# Mutating a nanobody against flavoredoxin

The target is flavoredoxin from Clostridia.

Target sequence: MREMKFSDMSKEMLEQLQRGAFITVKDKDGNTNTMTIAWGSIGYMWNKPIFTAMVRYSRYTYDIIERSNEFTVSFPINNDLKNELSICGRKSGRDIDKFKDCNLNPLESKNVDAPIIKECDLYMECKVVYKQEMNEDGFLDNNVKDKCYPDGDYHVLYYGEILSVYMND

Starting nanobody, numbered sequentially along the chain: QVQLQESGGGLVQPGGSLRLSCAASGSTSGIKITGWYRQVPGKERELVATIFYNGKTYFADSARGRFTISRGNAKNTVYLQMNNLKPEDTAVYYCWSKAEYYTSEATWGQGTQVTVSS

Backbone model:
């Protein structure tokens, strides 16, 4: 796998994000989950490269990331995983084993306990340095709030320092 | 299928309290999100409160601080405790639930009337 700067493939990561990527988390008890994300940001804050992950309160991933404060993001840039992204977005890891049901193979990551997903191409390893619970009063555009949060299932924003970015060739 | 049955509505004076119940039956183990909407005739329904399978809750501004939402011991009943009721809280209260994320498909109860008369 080839190491790169967090900015080297940022366009490709952000384009793939709109079609889905996998956030993967693991706590100290070994509870592991992956979940589809389609929203987030790549930025530079606190003199660190940052990926801002968004996880709703209702998700099993929320339960795990709150304990671990670490995650990976696996991007299927060159591999069509549309069906797997749909399942991992719609279903809960409390109900099914997403790795078995989607034939996704966890691989050991380099800097964090959370695994990466073998079937993807581009990987990001993150350690959370700051989190922010979304406050509905922050929505100045009520159409965004009403469309995205009709059930009151707001996100927590996890600002993850990007420790490593690497790619399969 | 999941079926939802509301109960606990009624007539109450301003400042009073009511406890609404939402009993789920059928294939209830997959429920991820349960909540309450309310509707005044001729107006759009509005979200009141939500409880998620992991115990996290959400409250609309109109309910925050006055209402609480909880799950019963058997996990198939959700309660909405409404305190310090105001005439503006008069509505039909609907329980609803969802079994998948990112779906518009919800199961709804038949509704229970809450009337707060001055």
């Amino acid at each position: 796998m080839r190491e790169m700067k967090f900015s080297d493939m940022s366009k490709e990561m952000l384009e793939q994000l709109q079609r889905g990527a996998f956030i993967t988390v693991k706590d100290k008890d070994g509870n592991t989950n992956t979940m589809t994300i389609a929203w987030g940001s790549i930025g530079y804050m606190w003199n660190k490269p940052i990926f801002t992950a968004m996880v709703r309160y209702s998700r099993y991933t929320y339960d795990i990331i709150e304990r671990s404060n670490e995650f990976t993001v696996s991007f299927p840039i060159n591999n069509d995983l549309k069906n797997e992204l749909s399942i991992c977005g719609r279903k809960s890891g409390r109900d099914i084993d997403k790795f078995k049901d989607c034939n996704l193979n966890p691989l050991e990551s380099k800097n964090v306990d959370a695994p990466i997903i073998k079937e993807c191409d581009l990987y990001m390893e993150c350690k959370v340095v700051y989190k922010q619970e979304m406050n509905e009063d922050g929505f100045l555009d009520n159409n965004v709030k009403d469309k995205c949060y009709p059930d009151g299932d707001y996100h927590v924003l996890y600002y993850g320092e990007i420790l490593s970015v690497y790619m399969n060739d | 299928q999941v079926q939802l049955q509301e109960s606990g509505g009624g007539l109450v004076q301003p400042g009073g309290s009511l406890r609404l119940s939402c009993a789920a039956s059928g294939s209830t183990s997959g429920i991820k999100i349960t909540g309450w909407y309310r509707q005044v005739p001729g107006k759009e329904r509005e979200l009141v409160a939500t409880i998620f399978y992991n115990g996290k809750t959400y409250f609309a501004d109109s309910a925050r601080g006055r209402f609480t939402i909880s799950r019963g011991n058997a996990k198939n009943t959700v309660y909405l405790q409404m305190n310090n009721l105001k005439p503006e809280d008069t509505a039909v209260y609907y329980c609803w639930s969802k079994a998948e994320y990112y779906t518009s498909e919800a199961t709804w109860g038949q509704g229970t009337q809450v009337t707060v008369s001055s």

None of these binders has been made or tested, so every structure and outcome here is computed rather than measured.

## Round 1: Y58D/Y102E

The double mutation Y58D/Y102E is predicted to destabilize the complex severely. In the starting nanobody, Tyr58 in CDR2 hydrogen-bonds to the target's Glu136 and rests against its Gly152 and Tyr154. Tyr102 in CDR3 lies against target Arg56 and Gly89.

The mutant cannot be placed reliably on the target, so its contacts are unknown. Putting a carboxylate beside target Glu136 is a plausible problem, but either mutation could be responsible. The starting design remains the reference, the best so far and the base for the next mutation.

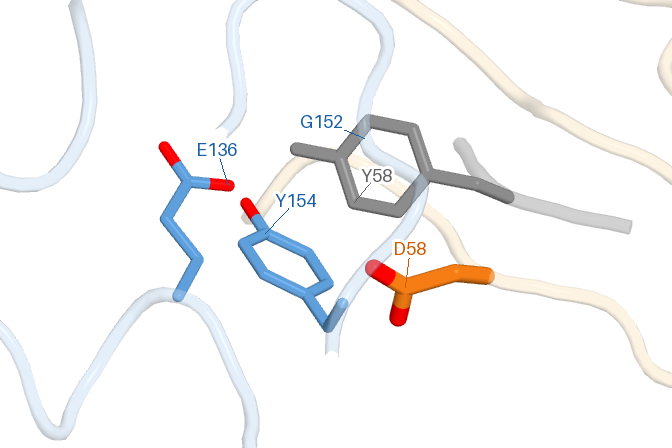
Y58D near target Glu136, Gly152 and Tyr154, with the old side chain in gray, the new one in orange and target residues in blue. Throughout, dashed lines are the polar contacts of just the one model drawn; the description keeps to bonds found in a majority of the models.

## Round 2: Y53T

With Y53T in CDR2, predicted binding is essentially unchanged. The binder's Tyr53 leans on target Arg94, which the shorter threonine hardly reaches. The ring's contact therefore seems to be worth little. The reference keeps its tyrosine.

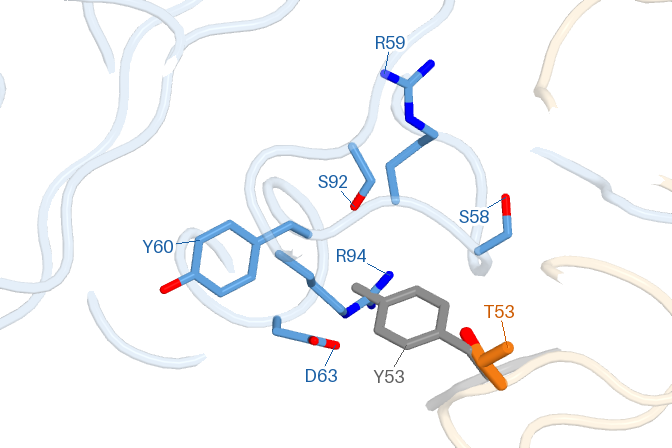
Y53T with nearby target residues, including Tyr60, Asp63 and Arg94.

## Round 3: N54S/K56R

N54S/K56R, also in CDR2, makes no real difference to predicted binding. Serine gives up the hydrogen bonds that binder Asn54 makes to target Asp63 and the backbone of target Tyr57. Arginine keeps the lysine's packing against target Tyr57 and Tyr62, and adds a hydrogen bond to the former and a salt bridge to target Glu133. Losses and gains may cancel, and neither mutation is kept.

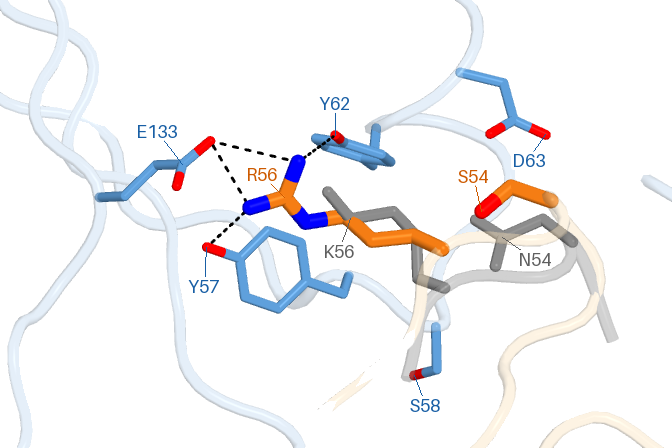
N54S and K56R beside target Tyr57, Tyr62, Asp63 and Glu133.

## Round 4: Y102I/A106R

The CDR3 variant Y102I/A106R is predicted to bind more tightly and becomes the reference. Binder Ile102 still meets target Gly89, though it loses the tyrosine's contact with target Arg56. At binder position 106, alanine has no lasting contact, while arginine reaches target Asp151 and forms a salt bridge.

That aspartate already touches the binder's Leu47, Trp96 and Lys98. Another positive charge beside it is a likely source of the gain, although this round alone cannot separate the mutations.

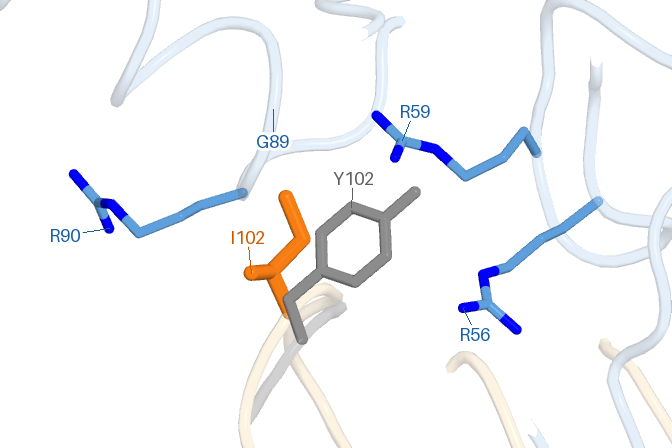
Y102I near target Arg56, Arg59, Gly89 and Arg90.

## Round 5: R106K

R106K leaves predicted binding about where it was. Lysine takes over the salt bridge to target Asp151, while binder Lys98 loses its own bridge to that residue and binder Tyr37 gains a hydrogen bond to it. Either positive side chain appears to serve at position 106. Arginine stays in the reference.

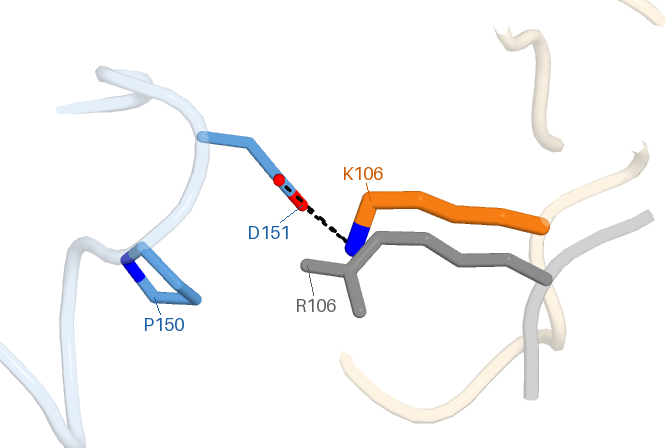
R106K next to target Pro150 and Asp151.

## Round 6: E100R

Predicted binding is reduced by E100R. In CDR3, the binder's Glu100 forms salt bridges with target Arg90 and Lys91. Arginine removes them and puts a positive charge close to Arg90. Because this mutation comes alone, it is good evidence that this basic patch prefers an acidic partner. The reference keeps Glu100.

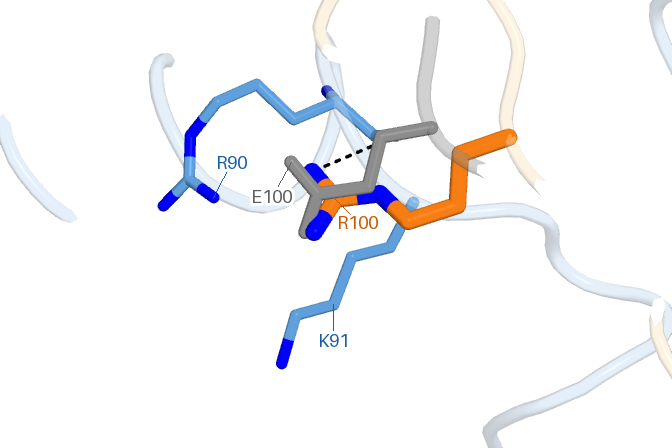
E100R with target Arg90 and Lys91.

## Round 7: Y58I/K98R

Together, Y58I/K98R are predicted to stabilize the complex, and both enter the reference. Binder Ile58 lets go of target Glu136, keeps the packing against target Gly152 and Tyr154, and picks up target Tyr57. In CDR3, Lys98 pairs only with target Asp151, whereas Arg98 bridges both Asp151 and Asp153.

Arginine's broad guanidinium group suits neighboring carboxylates, and a compact hydrophobic side chain suits a surface lined with tyrosines. Either or both could account for the gain.

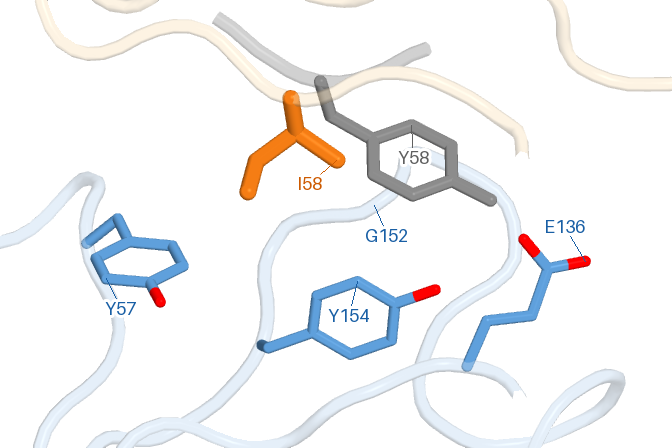
Y58I among target Tyr57, Glu136, Gly152 and Tyr154.

## Round 8: Y53L/Y101G

Y53L/Y101G improves predicted binding and is carried forward. Binder Leu53 rests on target Arg94, as the tyrosine did. In CDR3, Tyr101 covers target Arg59, Gly89, Arg90 and Lys91 and hydrogen-bonds to the Lys91 backbone, while glycine only grazes this patch.

Those lost contacts do not explain a gain. However, binder Glu100 acquires a salt bridge with target Arg59, so the loop may be settling in a way that suits the glutamate. The leucine could also contribute.

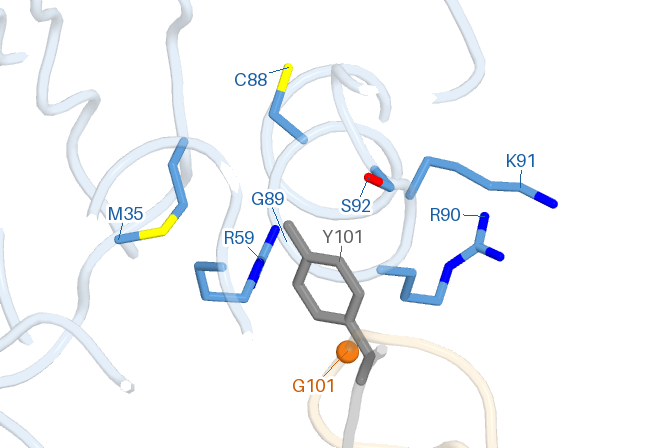
Y101G with target residues including Arg59, Gly89, Arg90 and Lys91.

## Round 9: I33L/I58P

The I33L/I58P mutant is predicted to bind far more weakly, so the reference stands. In CDR1, leucine trades Ile33's contact with target Ser58 for one with target Asp153. Binder Pro58 still touches target Tyr57 but loses Gly152 and Tyr154, and hydrogen bonds from binder Tyr37 and Asn54 also drop away.

Proline restricts the backbone and lacks an amide hydrogen, so it may distort this stretch of CDR2. That makes it the likelier cause, though it is not tried alone.

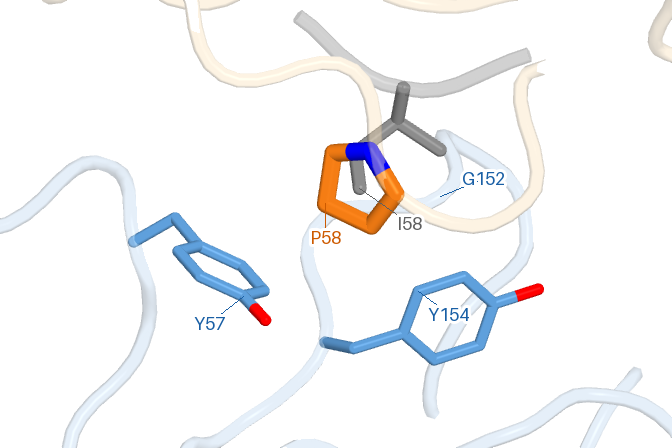
I58P beside target Tyr57, Gly152 and Tyr154.

## Round 10: I58Y/G101F

Restoring aromatic rings with I58Y/G101F is predicted to destabilize the complex. Binder Tyr58 regains its hydrogen bond to target Glu136, and Phe101 spreads over target Arg59 and the stretch from Gly89 to Ser92. Meanwhile, binder Glu100 exchanges its salt bridge to Arg59 for backbone hydrogen bonds.

The lost salt bridge may matter, as may the loss of isoleucine. Extra contact is evidently no guarantee of a better prediction, and both mutations are dropped.

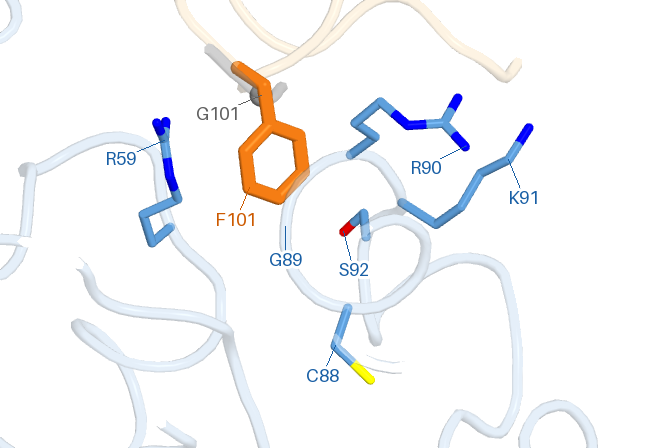
G101F with target residues including Arg59, Arg90, Lys91 and Ser92.

## Round 11: I33L/G101S

Predicted binding holds steady with I33L/G101S. Binder Leu33 keeps the contact with target Ser58 and adds Asp153, while Ser101 sits against target Arg90, which glycine only brushes. Leucine's being tolerated here points further toward proline as the trouble in round 9. The reference does not change.

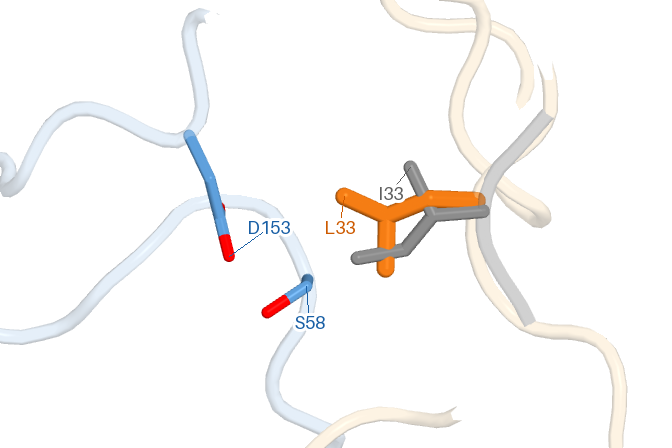
I33L near target Ser58 and Asp153.

## Round 12: R106A

The reversion R106A reduces predicted binding. Alanine cannot reach target Asp151, so the salt bridge disappears with no other change in contacts. This isolates one half of round 4. Since lysine does about as well as arginine, a positive charge within reach of Asp151 seems to be what counts. The binder keeps Arg106.

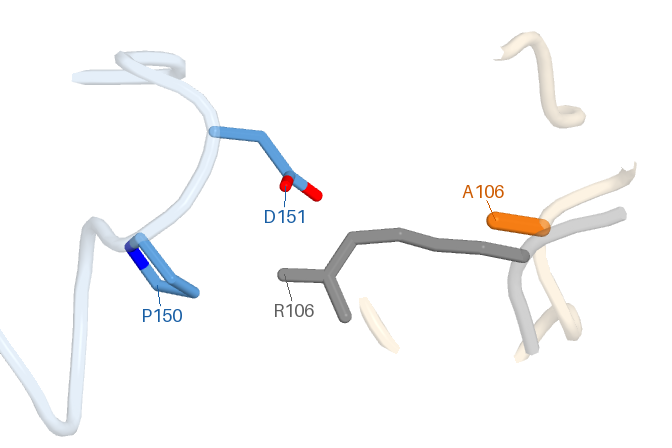
R106A next to target Pro150 and Asp151.

## Round 13: T103D

With T103D in CDR3, the nanobody is predicted to bind more tightly, making this the new reference. Threonine and aspartate alike make only glancing contact with target Arg90, so direct contacts explain little. Next door, binder Ile102 gains a backbone-to-backbone hydrogen bond with target Gly89. The aspartate may favor that loop shape, or feel a longer-range attraction to the basic patch.

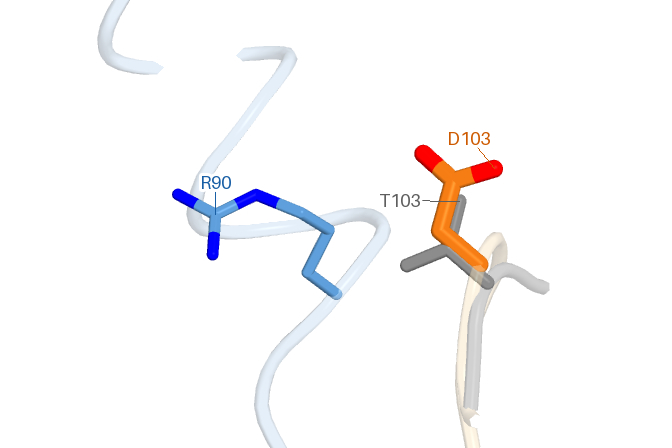
T103D near target Arg90.

## Round 14: A99G/G101F

A99G/G101F has little net effect on predicted binding and is not kept. Binder position 99 makes no lasting contact as alanine or glycine. Phe101 adds packing against target Arg59, Arg90, Lys91 and Ser92, but binder Glu100 again loses its salt bridge to Arg59, and binder Ile102 loses its hydrogen bond to target Gly89. The ring appears to fit here, with its added packing perhaps offset by the neighbors' losses.

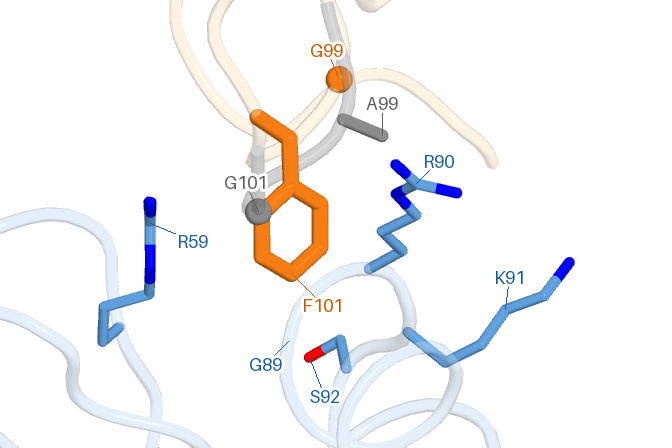
A99G and G101F with target Arg59, Gly89, Arg90, Lys91 and Ser92.

## Round 15: N54Y/E100S

Weaker binding is predicted for N54Y/E100S, leaving the reference in place. Binder Tyr54 replaces the hydrogen bond to target Asp63 with broad packing that includes target Tyr60, Tyr62 and Arg94.

In the reference, binder Glu100 now forms salt bridges with target Arg59 and Arg94, and hydrogen-bonds to target Ser92 and the Tyr60 backbone. Serine retains only a contact with target Ser58. Losing this network probably outweighs any benefit from the tyrosine, though the tyrosine could itself be harmful.

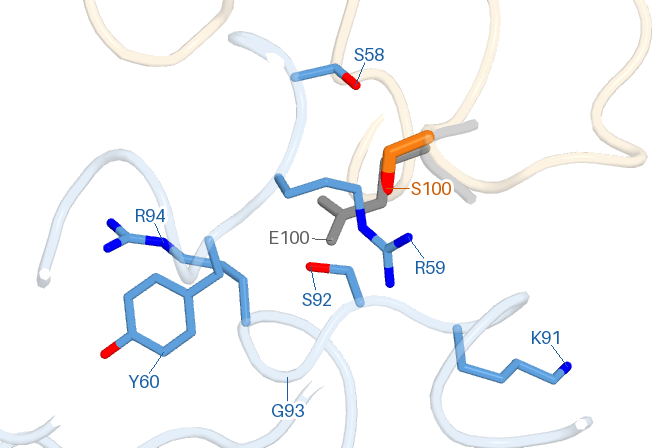
E100S among target residues including Ser58, Arg59, Ser92 and Arg94.

## Round 16: W96R/E100D

W96R/E100D is predicted to destabilize the complex greatly, and neither mutation is kept. At the base of CDR3, Arg96 replaces tryptophan's packing against target Asp151 with a salt bridge. Binder Arg98 and Arg106 already pair with that aspartate, so another arginine may crowd the site with positive charge.

The shorter Asp100 keeps the links to target Ser92 and Arg94, but loses Arg59 and Tyr60 and sits near the like charge of target Asp95. The damage cannot be assigned to either mutation alone.

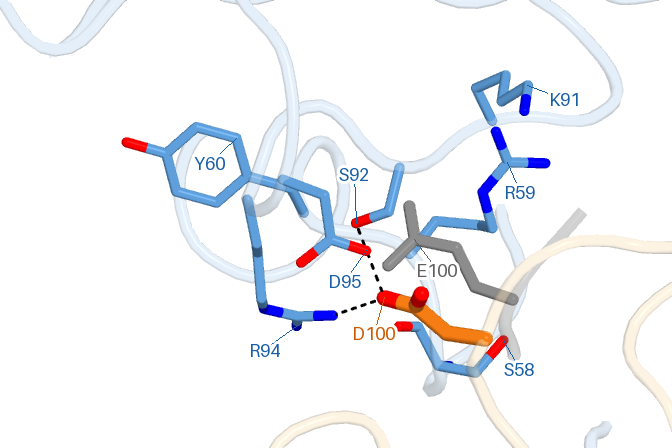
E100D among target residues including Arg59, Ser92, Arg94 and Asp95.

## The final design

The best design is the reference from round 13, which carries Y53L/Y58I/K98R/Y101G/Y102I/T103D/A106R. It is predicted to bind far more tightly than the starting nanobody, and its interface is modelled with confidence.

Final sequence: QVQLQESGGGLVQPGGSLRLSCAASGSTSGIKITGWYRQVPGKERELVATIFLNGKTIFADSARGRFTISRGNAKNTVYLQMNNLKPEDTAVYYCWSRAEGIDSERTWGQGTQVTVSS

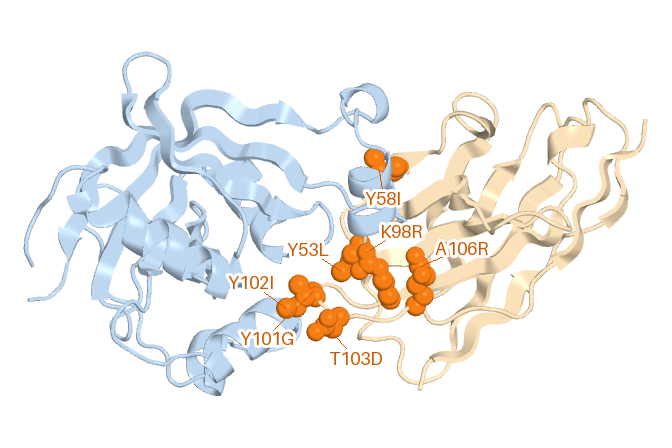
The final complex, with the target in pale blue, the binder in pale orange and side chains that differ from the start as orange spheres.

## What this target wants from a binder

The predictions favor matching charges at two patches. At the target's acidic Asp151 and Asp153, they favor binder Arg98 and an arginine or lysine at position 106, supported by the binder's Tyr37, Leu47, Thr50, Phe52 and Trp96. At the basic patch around target Arg59, Arg90 and Arg94, they favor glutamate at binder position 100 and aspartate at 103.

A compact hydrophobic residue, isoleucine, suits binder position 58, where it meets target Tyr57, Gly152 and Tyr154. Binder positions 53, 101 and 102 do not need aromatic rings, and glycine is enough at 101.

The clearest things to avoid in the binder are a positive charge at 100 and the loss of one at 106. Aspartate or proline at 58, glutamate at 102, arginine at 96, tyrosine at 54 and shorter side chains at 100 also deserve caution, although each appears only within a double mutant predicted to bind more weakly.